# Changing a nanobody against a fungal CIA30-domain protein

A tyrosine on one strand of the target met a cluster of hydrophobic side chains from the starting nanobody's CDR3 loop. The target was an Agaricomycetes protein containing an NADH:ubiquinone oxidoreductase intermediate-associated protein 30 (CIA30) domain. All structures and effects described here came from computation, not experiment.

Target sequence: MAASRIAAYLNRSNKVLRDKAAGILGMQGAEMPSRTPITLFPFNSREDLSQFVTGCDADIGGSSTVHLDLAEDPARNKPIGKLASGRFWGEMRLGVRTGLEGKVRGGYAGFRNKYRPTIWGEQTDDVSHHRYLALRLRAGGHPRTRNSYFVNIQTDGPVTSDLWQHRLYFARKDGAWEDIFIAFDDFVLTNAGEMASAQVTMSRERIRTIGVSLLGGNSGVEGPYELGIDEIRAVNEEDVTVPPEKGPAEDTKEERAAL

Starting nanobody: DVQLVESGGGLVQAGGSLRLSCAASGFTFSSYYMYWGRQAPGKGREWVSGINQDGSSTAYASSVKGRFTISRDNAKNTLYLQMNNLKPEDTALYYCAKLASDDFPFLTYWGQGTQVTVSS

Computed backbone of the complex, before any changes:
Amino acid sequence: MAASRIAAYLNRSNKVLRDKAAGILGMQGAEMPSRTPITLFPFNSREDLSQFVTGCDADIGGSSTVHLDLAEDPARNKPIGKLASGRFWGEMRLGVRTGLEGKVRGGYAGFRNKYRPTIWGEQTDDVSHHRYLALRLRAGGHPRTRNSYFVNIQTDGPVTSDLWQHRLYFARKDGAWEDIFIAFDDFVLTNAGEMASAQVTMSRERIRTIGVSLLGGNSGVEGPYELGIDEIRAVNEEDVTVPPEKGPAEDTKEERAAL
Amino acid sequence: DVQLVESGGGLVQAGGSLRLSCAASGFTFSSYYMYWGRQAPGKGREWVSGINQDGSSTAYASSVKGRFTISRDNAKNTLYLQMNNLKPEDTALYYCAKLASDDFPFLTYWGQGTQVTVSS
């Protein structure tokens, strides 16, 4: 692990240097940024999944489980034209260890990309020229779990517990793949799981992590959950193929309380 | 086991000051981001202030900025909140919290809290 982390750190550091040098030589600052989709995170190989960390309430005395692994079934992956896809799955449980009631909230599972430190600073993603986050997903598991998924974005700001969140709404009931589009401007700032009283717009130039969580504890939801994931992209209006998800001001009171 | 024990709450008149303390044990205190939260009666929890591992970076909710000061003493495993110019709307149960890791802010261990009541 330590040797692997050192190699990854050095590789990322060298890439940053090469990219800066290439940008200077190509006069990259004089060109207009591309509006075409960018792939932020694919989920189609073991290497792709190695960029992620998982967590659940069992880490602090709860009872849920979490897994992120490859699904290689050809029938599952044929509609997306890939050999493999990501699978985020487990059992959502609300119970906590005796003595932790009131100290720990049960019913949480999530994943996000690992931090990407380099000698030049932490690597982040710049989506300032793209309006929408795009996710290709499929929702399985028990139907009651489908309304408790959130997308989470962290920037490199000074408050580690700040997250910009948006609920995922699935249009399909049959567990098939679908594309979901969320305007970056519609994400809501939360801190440690609670909606922040002062809302600010996300800094889209400095995206540190993107992840998905299932908030069963907030909604009182238990049961098996399963979410298939192909890729996460940033896109603009011309690439949006279905109506974007609702903004938080249009959510019901109960939906917002589930944050 | 992680333990977070808050103290220093009480009844104070508006405009007054209090200093809250949080004694931490069961983990390497200096390795973790810490924060204060509060919960007013009938309301949800509100993040109040946070501080990084060595105390070099602090952040505050807009409602308390300029009045509250977070600090930590890593040699004593203690987190502090100095609250000045208190207002009746600051009345709440105040608790300290430890992130389980920076990875997942929802994974939080928190104490039982200390009551602060601000009379007009």

Numbering ran sequentially along each chain, without an antibody scheme. The tyrosine, target Y108, touched binder F104, F106 and L107, while the binder's framework reached target R97, K103, V159 and E194. Each mutant was compared with the parent sequence, the best design up to that point.

## Mutant 1: L107→I

Binder L107 rested against target C56, I60 and Y108. The change was predicted to impair binding and was dropped. No reliable pose emerged, so contacts could not explain the loss.

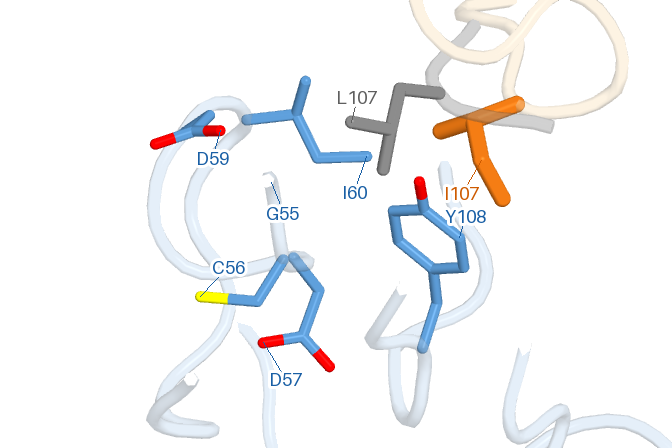
L107→I near target C56, I60 and Y108, with the old side chain gray, the new one orange and target residues blue. In every panel, a dashed line is a polar contact in that particular model; a bond that most other predictions lack is treated as absent in the text.

## Mutant 2: F106→P/L107→R

Binder F106 touched target Y108, Q165, G193 and L215, while L107 lay against target C56, I60 and Y108. Predicted binding was far weaker, and neither change was kept. The mutant could not be placed reliably; proline may have distorted the loop, or arginine may have put charge in a hydrophobic spot.

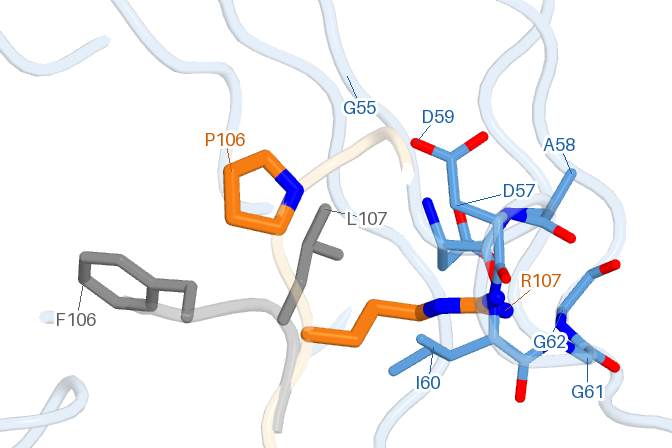
F106→P/L107→R overlaid on the parent's pose, near target D57, D59 and I60.

## Mutant 3: D102→E/F106→E

Binder D102 made a backbone hydrogen bond to target Y115, and F106 sat against target Y108, Q165, G193 and L215. The modelled interaction got stronger, making this the parent sequence. E102 kept the backbone bond, while E106 hydrogen-bonded to target Y108 and Q165. Satisfying these polar groups plausibly helped, though neither change was tested alone.

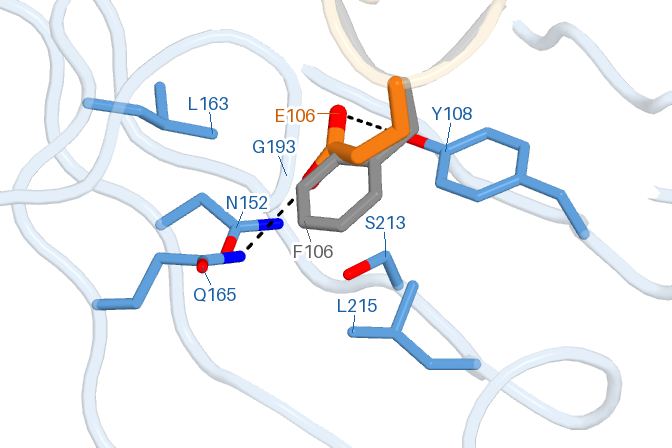
F106→E among target Y108, Q165 and L215.

## Mutant 4: L107→I

Binder L107 now touched target C56, D57, I60 and Y108. The mutant was less likely to bind, by the model, so leucine stayed. Isoleucine missed target D57, perhaps because branching nearer the backbone altered its reach.

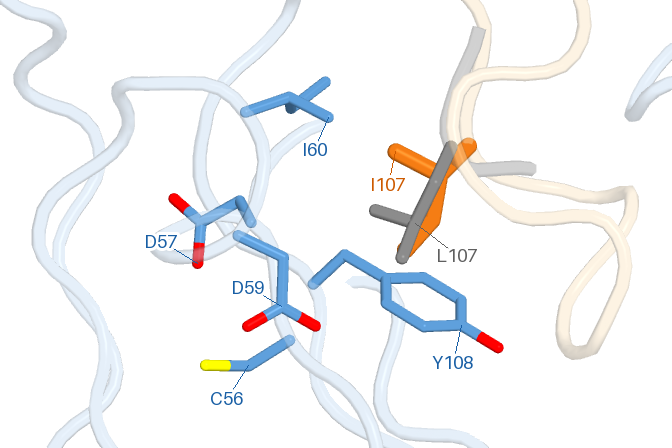
L107→I beside target C56, D57, I60 and Y108.

## Mutant 5: Y35→L

Binder Y35, in CDR1, had initially touched target A192 but had no stable partner in the parent sequence. Leucine was predicted to improve binding and was carried forward. It met target A192, and CDR3 gained hydrogen bonds to target Q154 and the I60 backbone. The smaller side chain may have let the loop settle closer.

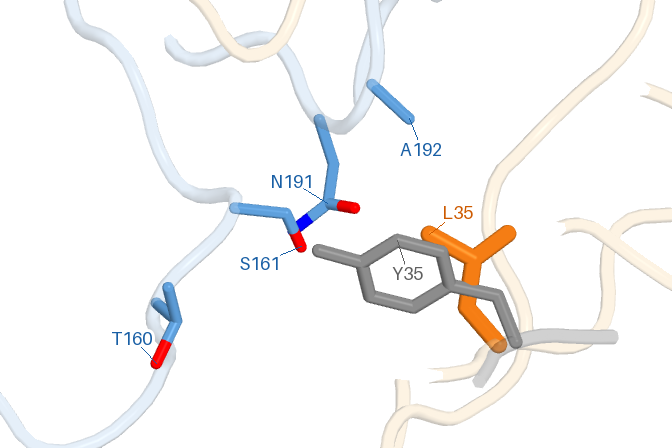
Y35→L near target S161, N191 and A192.

## Mutant 6: E106→F/L107→V

Binder E106 hydrogen-bonded to target Y108 and Q165, while L107 contacted target C56, D57, I60 and Y108. The modelled interaction got much weaker, and the parent sequence stood. Phenylalanine found hydrophobic neighbours but lacked those hydrogen bonds, and valine reached only target Y108. Either loss could have mattered.

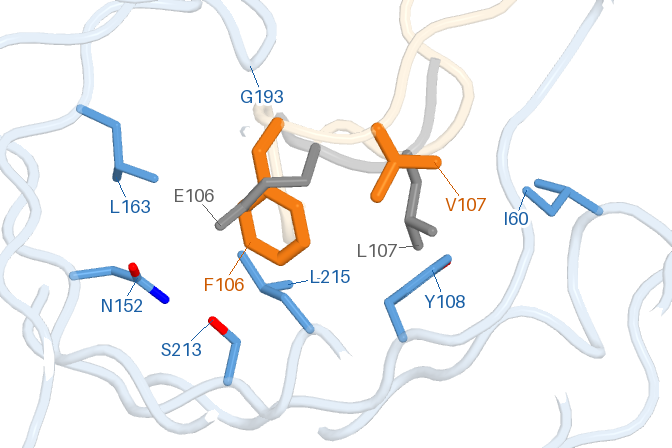
E106→F/L107→V with target I60, Y108, L163 and L215.

## Mutant 7: D103→P/T108→R

Binder D103 held target R112 through a salt bridge and a backbone hydrogen bond; binder T108 only grazed target I60, K103, V104 and A192. Predicted binding fell sharply, and the pair was discarded. No dependable pose resulted. Proline might have disrupted the backbone bond, or arginine might have crowded the interface.

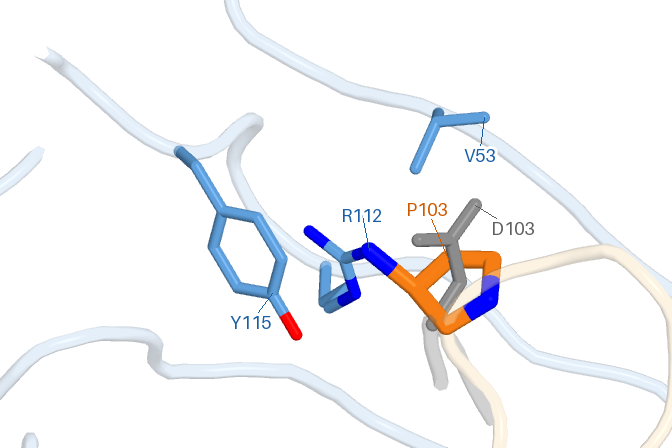
D103→P near target V53, R112 and Y115.

## Mutant 8: L35→Y/T108→D

Binder L35 leaned on target A192, which binder T108 merely brushed. By the model, this mutant was far less likely to bind, and it was set aside. Contacts hardly moved and explained little. Restoring tyrosine probably undid the earlier gain, and aspartate may have been costly to shield from water.

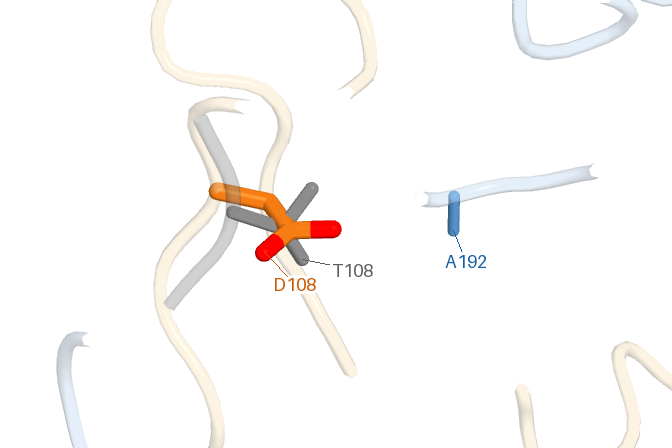
T108→D beside target A192.

## Mutant 9: P105→W

Binder P105 sat against target S161. Predicted binding was weaker, so proline remained. Tryptophan touched target T160 and S161, but binder Y33 and L99 lost their contacts there, suggesting that the large ring displaced its neighbours.

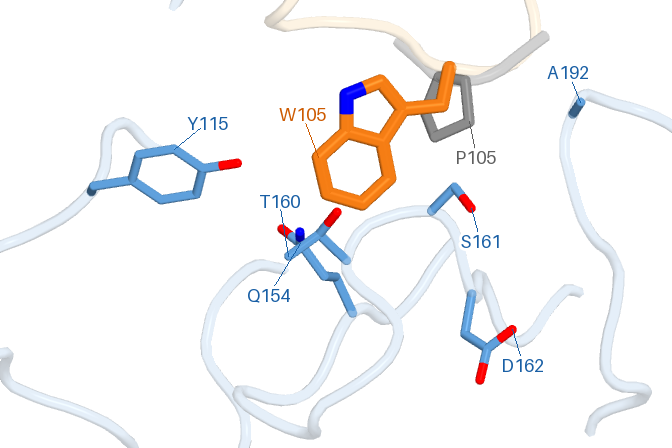
P105→W near target Q154, T160 and S161.

## Mutant 10: E102→Y/F104→Q

Binder E102 touched target T160 and bonded through its backbone to target Q154. Binder F104 lay across target V53–G55, Y108 and G110–R112. The pair was predicted to impair binding severely and was rejected. Y102 shifted to target V53 and R112, while Q104 scarcely reached target Y108. Losing the ring's broad contact was a likely contributor, though not isolated here.

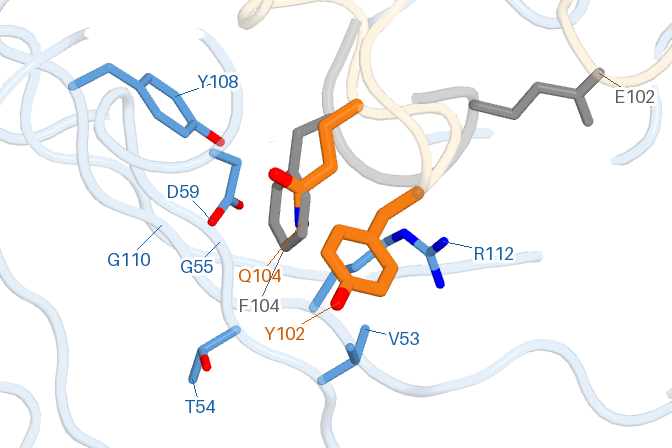
E102→Y/F104→Q with target V53, G55, Y108 and R112.

## Mutant 11: L107→W

Binder L107 nestled among target C56, D57, I60 and Y108. With tryptophan the modelled interaction got far weaker, and leucine was retained. The ring gained target G55 and A109 but left D57 and I60, and binder E106 lost its hydrogen bond to target Y108. Tryptophan was probably too bulky.

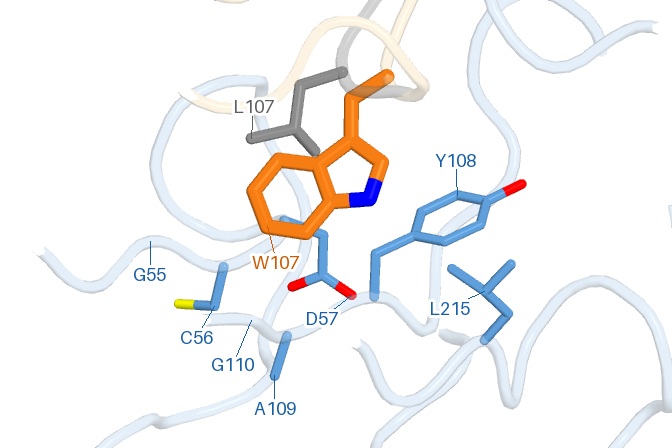
L107→W among target G55, C56, Y108 and A109.

## Mutant 12: S57→D/D103→N

Binder S57, in CDR2, skimmed target P158, and D103 formed its salt bridge and backbone bond with target R112. Predicted binding was stronger, and both changes entered the parent sequence. Binder D57 had no lasting contact; N103 kept the backbone bond and touched target V53. The salt bridge thus appeared dispensable, although neither change could be credited alone.

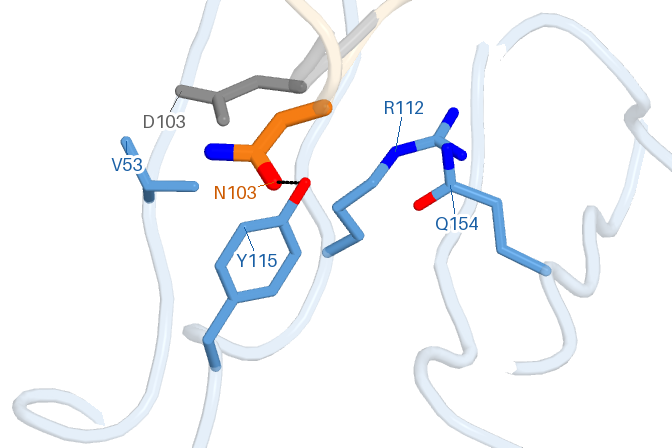
D103→N near target V53, R112 and Y115.

## Mutant 13: L107→I

Binder L107 still contacted target C56, D57, I60 and Y108. Isoleucine was again predicted to impair binding and was not adopted. It once more missed target D57, suggesting that shape mattered beyond hydrophobicity.

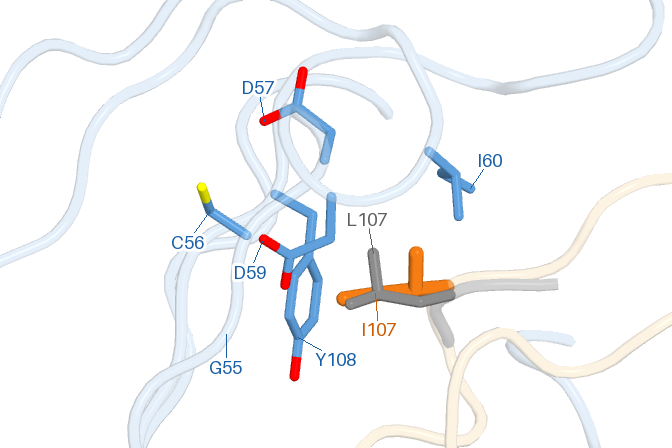
L107→I with target C56, D57, I60 and Y108.

## Mutant 14: F104→S

Binder F104 covered the target strands around G55 and G110. Serine made binding far less likely, by the model, so phenylalanine stayed. Only the contact with target Y108 survived at this position. Glycines lack side chains, so these probably left a hollow that a ring could fill and serine could not.

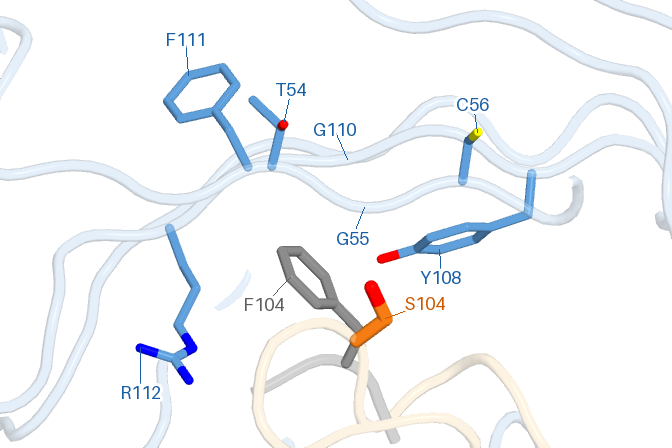
F104→S over target G55, Y108, G110 and R112.

## Mutant 15: T108→S

Binder T108 now rested on target A192. Predicted binding was much weaker, and threonine was kept. Serine, a methyl group smaller, only grazed the target. So small a contact loss did not explain so large an effect; threonine may have supported the loop's shape.

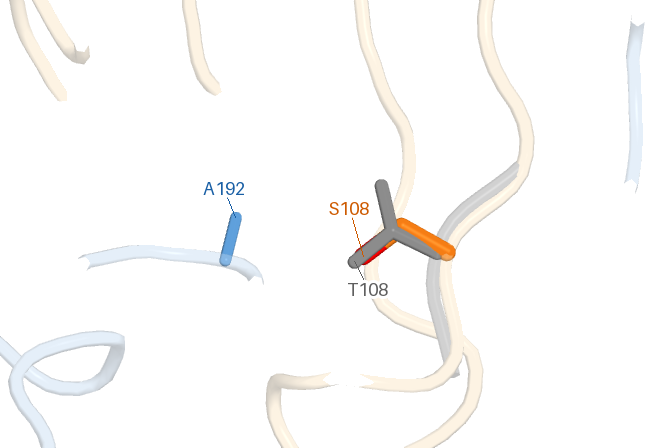
T108→S beside target A192.

## Mutant 16: N103→Q/E106→Y

Binder N103 contacted target V53 and R112. Binder E106 hydrogen-bonded to target Y108 and Q165 and now also formed a salt bridge with target R112. The modelled interaction got weaker, leaving the parent sequence unchanged. Q103 kept the backbone bond to R112, while Y106 hydrogen-bonded to target R105 and N218 instead. Giving up glutamate's polar network may have outweighed these new bonds.

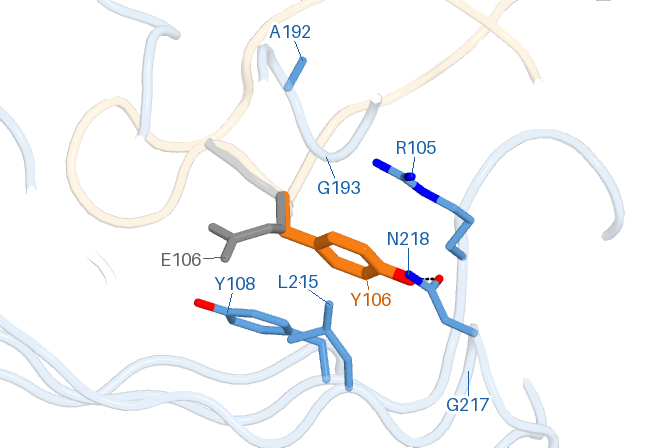
E106→Y among target R105, Y108, L215 and N218.

## Mutant 17: N103→L

Binder N103 touched target V53 and bonded through its backbone to target R112. The change was predicted to improve binding and was kept. Leucine preserved that bond and lay against target Y115. With the backbone supplying the polar contact, a hydrophobic side chain probably suited the neighbouring ring.

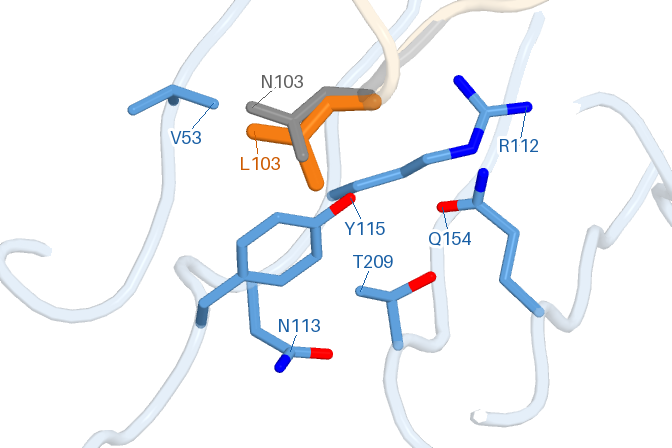
N103→L near target V53, R112 and Y115.

## The resulting design

Mutant 17 was the best overall, with far stronger predicted binding than the start and a confidently modelled interface. It carried Y35→L/S57→D/D102→E/D103→L/F106→E.

Final sequence: DVQLVESGGGLVQAGGSLRLSCAASGFTFSSYYMLWGRQAPGKGREWVSGINQDGSDTAYASSVKGRFTISRDNAKNTLYLQMNNLKPEDTALYYCAKLASELFPELTYWGQGTQVTVSS

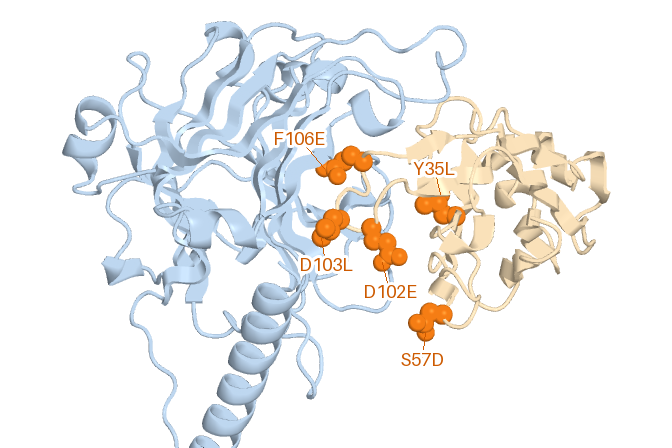
The whole final complex, with the target pale blue, the binder pale orange and side chains differing from the start as orange spheres.

## What the predictions favored

CDR3 carried the core of the interface. The predictions favored phenylalanine at binder position 104, over target G55 and G110, and leucine at 107, against target C56, D57, I60 and Y108. At 106 they leaned toward glutamate, which engaged target Y108, Q165 and R112, although this position was only ever changed alongside another.

Around that core, they favored leucine at binder position 103 with its backbone bond to target R112 intact, proline at 105, threonine at 108, and leucine over tyrosine at 35. They argued against small or polar replacements at 104, a bulky ring at 105 or 107, and the pairs that put proline at 103 or 106. Even the conservative binder changes L107→I and T108→S weakened predicted binding, so similar chemistry was no guarantee of a similar fit.